# Nanobody substitutions at an acidic site on a cupin protein

The binding site on this target, an (S)-ureidoglycine aminohydrolase cupin domain-containing protein from Actinomycetes, mixes acidic side chains with aliphatic and aromatic ones across a set of strands and loops. A binder has to cover the nonpolar groups without burying the neighbouring carboxylates unpaired, since these are costly to remove from water. All structures described here, and all gains, losses and neutral effects, were computed rather than measured.

Target sequence: MPDLPRVVCADVPHLDLGAPATDALACADRELATHAGVSVGLWEAGPGVDTDIEVDELFVVLSGAGTVTFDDGSSVQLRPGALVRLHAGERTRWEITERLRKLYVA

Starting nanobody (VHH) sequence: QVQLQESGGGLVQPGGSLRLSCAASGFTFRIKFSSWVRQAPGEGREWVSTIFLRDDNTYYADSVEGRFTIARDNVKNTLYLLMDSLKSDDTAVYYCARGRHGTMVHNFLYWGQGTQVTVSS

The two are predicted to dock like this:
């Protein structure tokens, strides 16, 4: 019998994610739950530029601003409300202009 | 509890080669990739290479592409980094790491203790 709480997080925009990294865009990450084989969590990054090799993921931007650019030259503006799909193996370049928080499903 | 142990580091002359190994033991849950990351003295951690566990696709930082090869043996649960044409700039502690959320170094969930590679003439 699962005794997991019905409310996973009462305030995802403001949950404290802990001390940010000293590198990697001052990232912070906090996994909130695993449910039905999928992880849900929060990720934050400060202003700057970095690159990544992605995993399969959907995310919605909760706050902040930036751009992610893909290998095919396309780019996505990151602003609150943007819902973005990432495919495993994609090379991405993230340029964050205001500290950005996303809720991800992966 | 997962443990990652690197080996194969050492002192080598420029132009030389090394093979690093990383043996994994213990239980790992829901990881998607294994990576090599290095850190030179006084610098931040630098991603080197990643192999995805589902399809064995490999990716490399620009600074090592063409010289380094990542590989794994899933029977032995061992990750390798074959390093050729080594330069003094490759001097660093090399860590193996595993993760599932992308290759920014903050995102790695499991880390080894590191093995020193020193390239000097």
């Amino acid at each position: 019998m699962p005794d997991l709480p019905r409310v996973v997080c009462a305030d995802v925009p403001h949950l404290d994610l802990g001390a940010p990294a000293t590198d990697a865009l001052a990232c912070a990450d906090r996994e909130l739950a695993t449910h039905a084989g999928v992880s849900v969590g929060l990720w934050e990054a400060g202003p700057g530029v970095d690159t990544d090799i992605e995993v399969d993921e959907l995310f919605v931007v909760l706050s902040g601003a930036g751009t992610v650019t893909f290998d095919d030259g396309s780019s996505v503006q990151l602003r609150p409300g943007a819902l973005v799909r990432l495919h495993a193996g994609e090379r991405t370049r993230w340029e964050i202009t205001e500290r950005l928080r996303k809720l991800y499903v992966a | 509890q997962v443990q990652l142990q690197e080996s194969g580091g050492g002192l080598v002359q420029p132009g030389g080669s090394l093979r690093l190994s990383c043996a994994a033991s213990g239980f790992t849950f829901r990881i998607k990739f294994s990576s090599w990351v290095r850190q030179a003295p006084g610098e931040g951690r630098e991603w080197v290479s990643t192999i995805f566990l589902r399809d064995d696709n490999t990716y490399y930082a620009d600074s090592v592409e063409g010289r380094f090869t990542i590989a794994r043996d899933n029977v032995k649960n061992t990750l390798y980094l074959l390093m050729d044409s080594l330069k003094s700039d490759d001097t660093a502690v090399y860590y193996c790491a595993r993760g599932r959320h992308g290759t920014m170094v903050h995102n790695f969930l499991y880390w080894g203790q590191g093995t020193q590679v020193t390239v000097s003439s």

Residues are numbered sequentially along each chain, not by an antibody scheme.

In the starting model, the binder's Trp47, Phe52 and Tyr59 gathered around target Ile53, while Lys32, Phe33 and Phe52 met target Val55. The third complementarity-determining region (CDR3) hydrogen-bonded to the target strand at Asp52 and Ile53 and reached the target aromatics Trp43, Trp94 and Tyr104. Each variant was built on and compared with the working design, meaning the best sequence up to that point.

## 1. Arginine 100 to isoleucine and threonine 103 to valine

Changing arginine 100 to isoleucine and threonine 103 to valine, both in CDR3, was predicted to be roughly neutral, and neither substitution was kept. Ile100 gave up a salt bridge to target Glu31 and only grazed the surface. Val103 retained the main-chain hydrogen bonds to target Asp52 and Ile53 but lost those made by the threonine hydroxyl. New packing by binder Phe52 and His101 may have offset these losses.

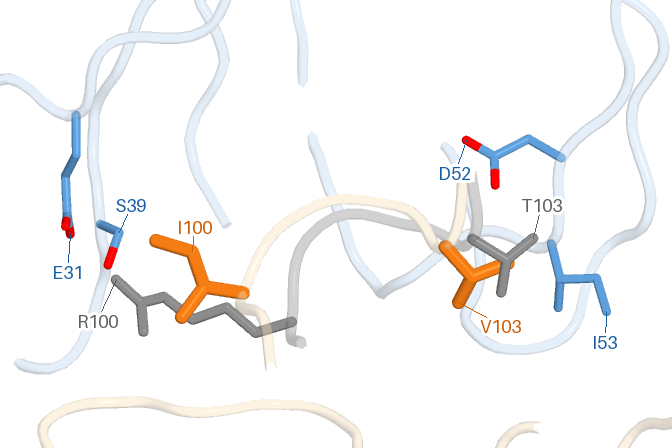
Threonine 103 to valine and arginine 100 to isoleucine, with old side chains in gray, new ones in orange, and target Glu31, Ser39, Asp52 and Ile53 in blue. Only one of the repeated predictions is pictured each time, with dashes for its possible hydrogen bonds; the text goes by what most predictions agree on, which may be fewer bonds.

## 2. Phenylalanine 52 to tyrosine

Predicted affinity fell on changing phenylalanine 52 to tyrosine. This CDR2 ring had rested against target Ile53 and Val55, and the variant could not be placed reliably on the target. The added hydroxyl may have been hard to accommodate beside these nonpolar side chains.

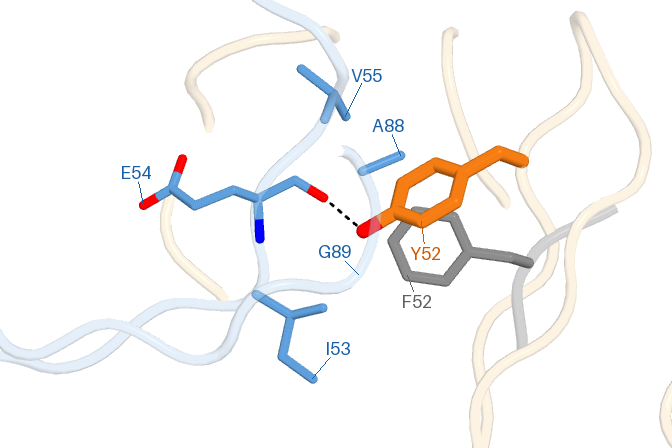
Phenylalanine 52 to tyrosine, with target Ile53, Glu54, Val55, Ala88 and Gly89.

## 3. Tyrosine 59 to leucine

The substitution of tyrosine 59 to leucine, also in CDR2, was predicted to be deleterious. Tyr59 had lain against target Ile53 and Gly89, whereas the variant had no dependable binding geometry. Leucine is hydrophobic but shorter and not flat, so the reach or shape of the ring probably mattered.

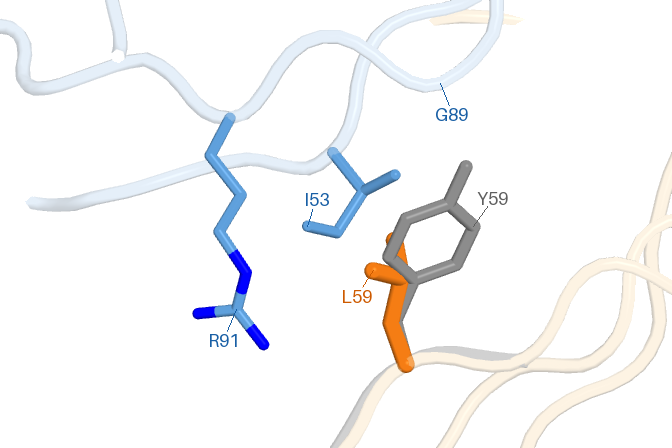
Tyrosine 59 to leucine, laid onto the earlier design's pose, with target Ile53, Gly89 and Arg91.

## 4. Glycine 102 to leucine

With glycine 102 changed to leucine, the modelled interface deteriorated. Gly102 in CDR3 had only brushed target Asp52, Ile53 and Val55, and the position of its replacement was uncertain. There may have been too little room for a side chain, or the loop may have needed the backbone angles that glycine permits.

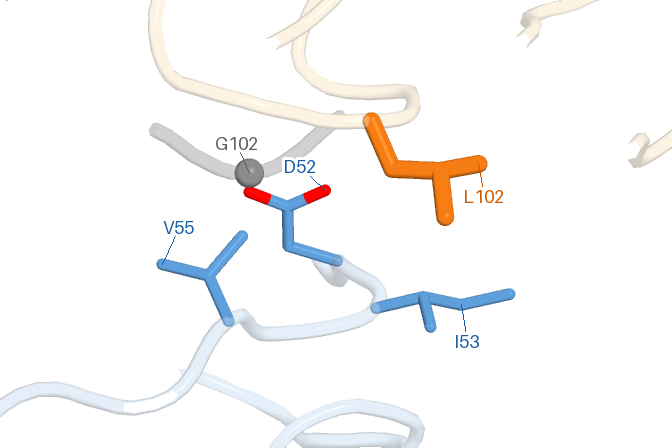
Glycine 102 to leucine beside target Asp52, Ile53 and Val55.

## 5. Tyrosine 59 to threonine

Changing tyrosine 59 to threonine had a negative predicted effect. No trustworthy model of the complex emerged, but a short, branched side chain would be unlikely to cover target Ile53 and Gly89 as the ring had. Keeping a hydroxyl at this position was apparently not enough.

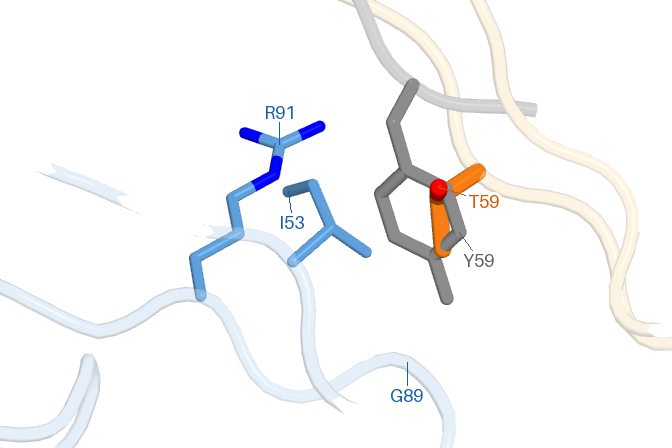
Tyrosine 59 to threonine near target Ile53, Gly89 and Arg91.

## 6. Arginine 30 to tyrosine and glycine 102 to isoleucine

The variant combining arginine 30 to tyrosine with glycine 102 to isoleucine was inferior by the score. Binder Arg30, in CDR1, had leaned on target Thr34, and the new contacts of both residues were unresolved. The result was consistent with an intolerance of bulk at position 102, although the tyrosine could also have contributed.

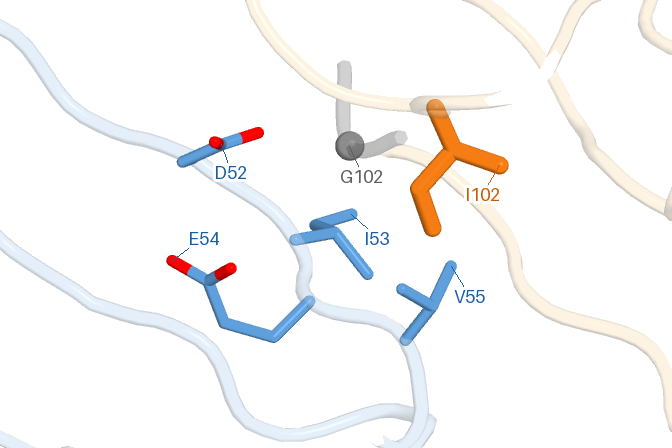
Glycine 102 to isoleucine, with target Asp52, Ile53, Glu54 and Val55.

## 7. Arginine 30 to leucine and asparagine 107 to aspartate

Together, arginine 30 to leucine and asparagine 107 to aspartate lowered predicted affinity. Asn107 in CDR3 had sat at the fringe of target Asp29, Trp43 and Asp52, and the variant's placement was unreliable. Repulsion between the new carboxylate and those aspartates was a plausible cause, but could not be separated from the change at position 30.

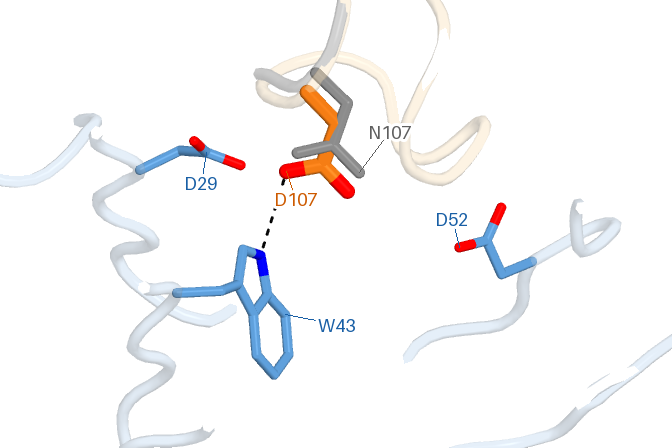
Asparagine 107 to aspartate among target Asp29, Trp43 and Asp52.

## 8. Phenylalanine 52 to lysine and histidine 101 to valine

Pairing phenylalanine 52 to lysine with histidine 101 to valine was predicted to be deleterious. The original rings had covered separate patches, Phe52 on target Ile53 and Val55 and His101 on target Tyr104. The variant yielded no credible arrangement, and either a charge on the aliphatic patch or the loss of ring packing might have been responsible.

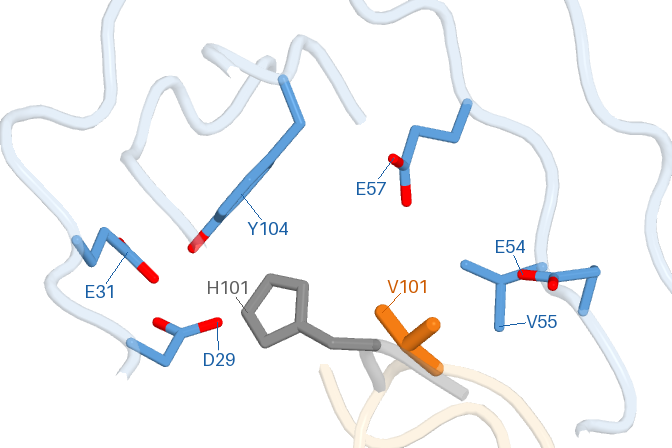
Histidine 101 to valine, superimposed on the earlier design's pose, with target Asp29, Glu31, Glu57 and Tyr104 among the residues drawn.

## 9. Phenylalanine 33 to valine

Predicted affinity rose on changing phenylalanine 33 to valine, and this variant became the working design. The CDR1 phenylalanine had pressed against target Val55, which valine scarcely reached. Elsewhere, binder Phe52 gained contact with target Glu54, and binder Met104 gained target Asp50 while losing Trp43. Binder Tyr59 lost its contact with target Gly89, and the main chain of binder Tyr60 its hydrogen bond to target Arg91.

These mixed changes did not clearly explain the gain. The smaller side chain may have let the neighbouring loops settle more comfortably.

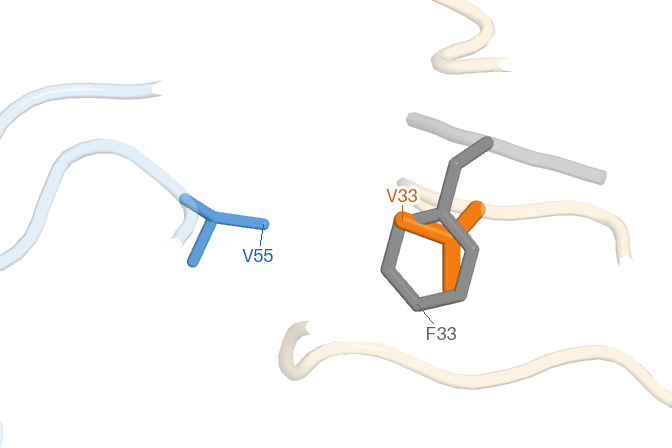
Phenylalanine 33 to valine next to target Val55.

## 10. Threonine 103 to tryptophan and methionine 104 to arginine

The modelled interface deteriorated when threonine 103 to tryptophan was combined with methionine 104 to arginine. In the working design, Thr103 was hydrogen-bonded to target Asp52 and Ile53, and Met104 lay among target Leu25, Asp50, Thr51, Asp52 and Trp94. The variant could not be positioned with confidence. Larger side chains may have disrupted this close-fitting stretch of CDR3, though their separate effects were unknown.

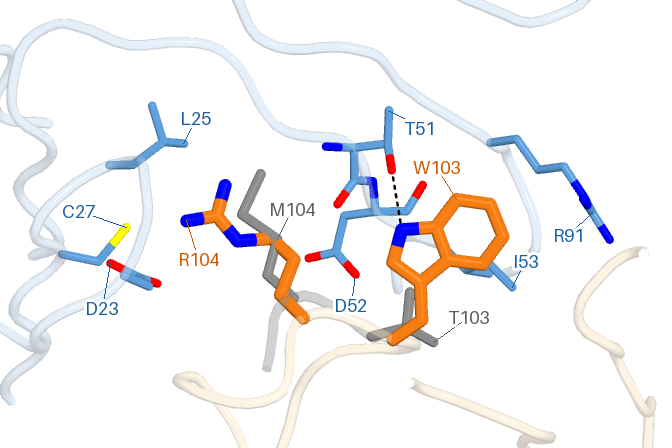
Methionine 104 to arginine and threonine 103 to tryptophan, with target residues including Asp23, Leu25, Asp52 and Ile53.

## 11. Asparagine 107 to isoleucine

For asparagine 107 to isoleucine, the predicted effect was negative. In the working design, Asn107 now both touched and hydrogen-bonded to target Trp43. The variant's contacts were uncertain, but an isoleucine side chain cannot form that bond. Taken with the aspartate in variant 7, this suggested a preference for a polar, uncharged residue.

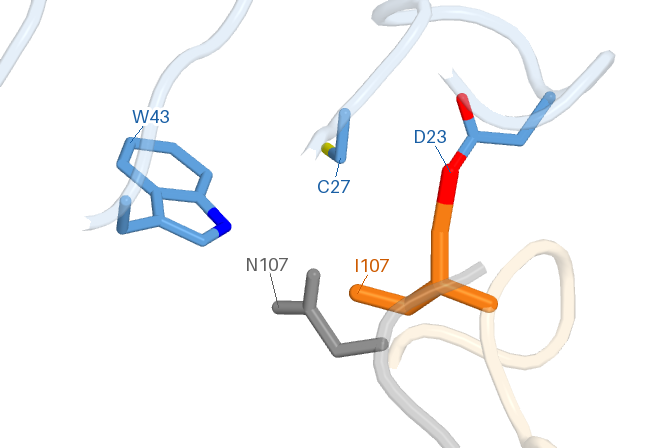
Asparagine 107 to isoleucine, with target Asp23, Cys27 and Trp43.

## 12. Tyrosine 59 to threonine, with Val33 present

Repeated in the design carrying Val33, tyrosine 59 to threonine made predicted affinity fall sharply. Tyr59 had retained its packing against target Ile53, and its replacement again left the binding mode undefined. The earlier loss of its contact with target Gly89 had evidently not made the ring dispensable.

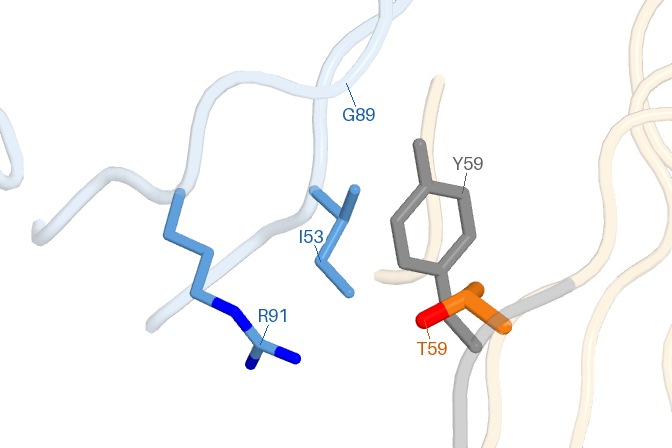
Tyrosine 59 to threonine, shown with target Ile53, Gly89 and Arg91.

## 13. Methionine 104 to arginine

On its own, methionine 104 to arginine was inferior to the working design by the score. Arg104 formed salt bridges with target Asp23 and Asp50 and kept the main-chain bond to Asp52, while binder Tyr59 and His106 also gained contacts. However, the methionine's packing against target Thr51 and Trp94 disappeared. The ion pairs probably did not repay the lost nonpolar fit and the cost of desolvating a guanidinium group, even on so acidic a surface.

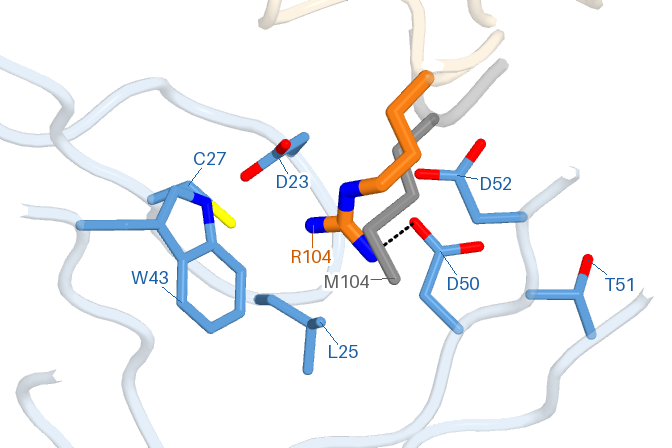
Methionine 104 to arginine amid target Asp23, Leu25, Cys27, Trp43, Asp50, Thr51 and Asp52.

## 14. Arginine 30 to serine

Changing arginine 30 to serine was predicted to be beneficial, and it was carried forward alongside Val33. Binder Arg30 had by now formed a salt bridge with target Glu31, which serine replaced with a hydrogen bond. Binder Arg100 also lost its bridge to Glu31 and gained a hydrogen bond to target Tyr104. New packing appeared between binder His101 and target Trp43, and between binder His106 and target Ala24. A small, neutral donor may have relieved crowding of the arginines around the same carboxylate.

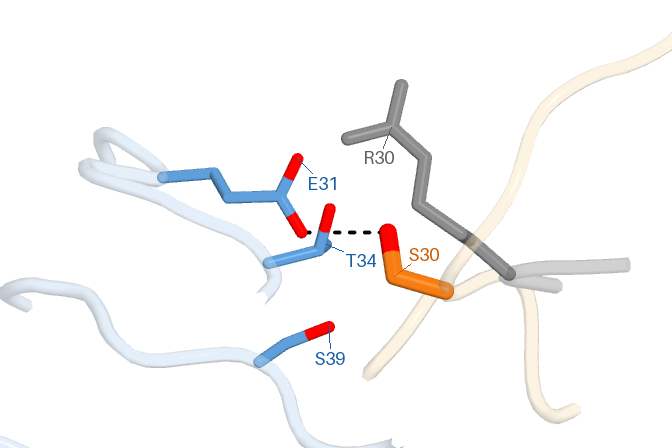
Arginine 30 to serine, with target Glu31, Thr34 and Ser39.

## 15. Serine 30 to asparagine and threonine 103 to asparagine

The combination of serine 30 to asparagine and threonine 103 to asparagine had a strongly negative predicted effect. Asn30 kept a hydrogen bond to target Glu31 and added one to Ser39. Asn103 still bonded to the target strand, but lost the backbone-to-backbone bond and packing with Ile53, as well as the side-chain bond to Asp52. Binder Lys32 and His101 also parted from target Ala106 and Trp43, respectively.

Disturbed strand pairing was a plausible cause, since valine had preserved it in the neutral variant 1, but neither substitution was tested alone.

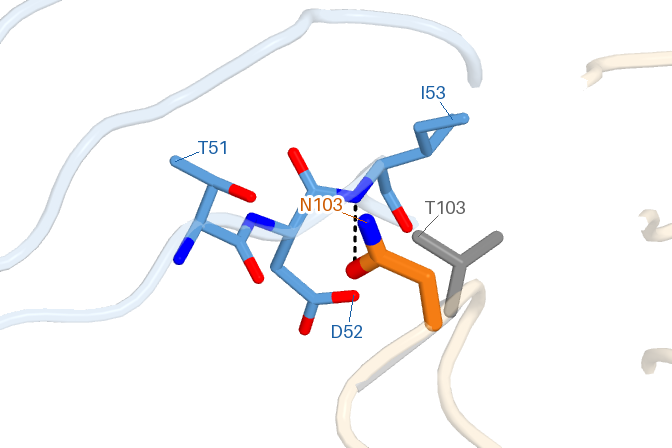
Threonine 103 to asparagine alongside target Thr51, Asp52 and Ile53.

## 16. Arginine 100 to isoleucine and histidine 106 to glycine

With arginine 100 to isoleucine and histidine 106 to glycine, the modelled interface improved greatly, and both substitutions were kept. Arg100 had made a salt bridge to target Asp29, touched Glu31 and hydrogen-bonded to Tyr104, whereas Ile100 simply lay against the Tyr104 ring. His106 had bonded to target Asp23 and contacted Ala24, while Gly106 only skimmed Ala21, Asp23 and Cys27. Meanwhile, binder His101 gained a hydrogen bond to target Glu57, and binder Asn107 gained packing against target Trp43.

Trimming these side chains may have allowed CDR3 to seat better. The gain could be credited only to the pair, as Ile100 had otherwise appeared only in a neutral double substitution.

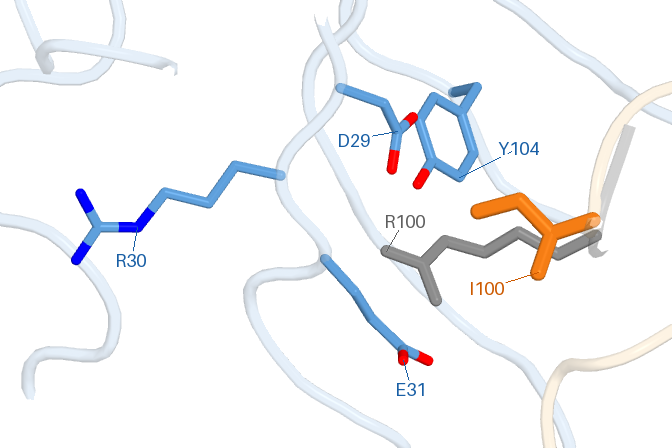
Arginine 100 to isoleucine, with the target's Asp29, Arg30, Glu31 and Tyr104.

## The final design and what the target favors

Variant 16 was the best design overall, with predicted affinity far above that of the start and a confidently modelled interface. It carried arginine 30 to serine, phenylalanine 33 to valine, arginine 100 to isoleucine and histidine 106 to glycine.

Final sequence: QVQLQESGGGLVQPGGSLRLSCAASGFTFSIKVSSWVRQAPGEGREWVSTIFLRDDNTYYADSVEGRFTIARDNVKNTLYLLMDSLKSDDTAVYYCARGIHGTMVGNFLYWGQGTQVTVSS

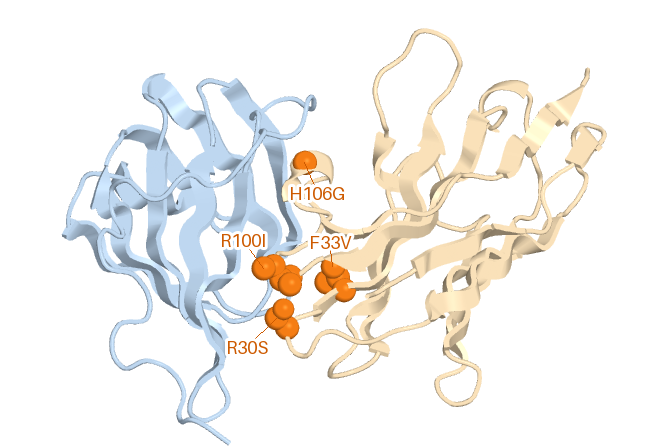
The whole final complex, with the target in pale blue, the binder in pale orange and side chains that differ from the start as orange spheres.

The predictions favored a CDR3 fitted closely to the target strand at Asp52 and Ile53. That meant glycine at binder position 102, a small β-branched residue such as threonine at 103, and methionine at 104 reaching target Leu25 and Trp94. Beside this anchor, they favored the binder rings Phe52 and Tyr59 over target Ile53, with Phe52 also covering Val55. Framework Trp47 shared that patch but was never varied.

Around this core, the preferred binder residues were mostly uncharged: Ser30 bonding to target Glu31, His101 to Asp29 and Glu57, and Asn107 to Trp43. The models also favored a compact valine at 33, and Ile100 against target Tyr104 in combination with Gly106.

The predictions argued against bulk at 102, an added hydroxyl at 52, loss of the ring at 59, and a hydrophobic or possibly an acidic residue at 107. They also discouraged adding arginine merely to match the target's charge. Binder Arg54 did pair with target Asp56 in the final model, but at positions 30, 100 and 104 the favored design used smaller, neutral side chains where arginine could have made salt bridges.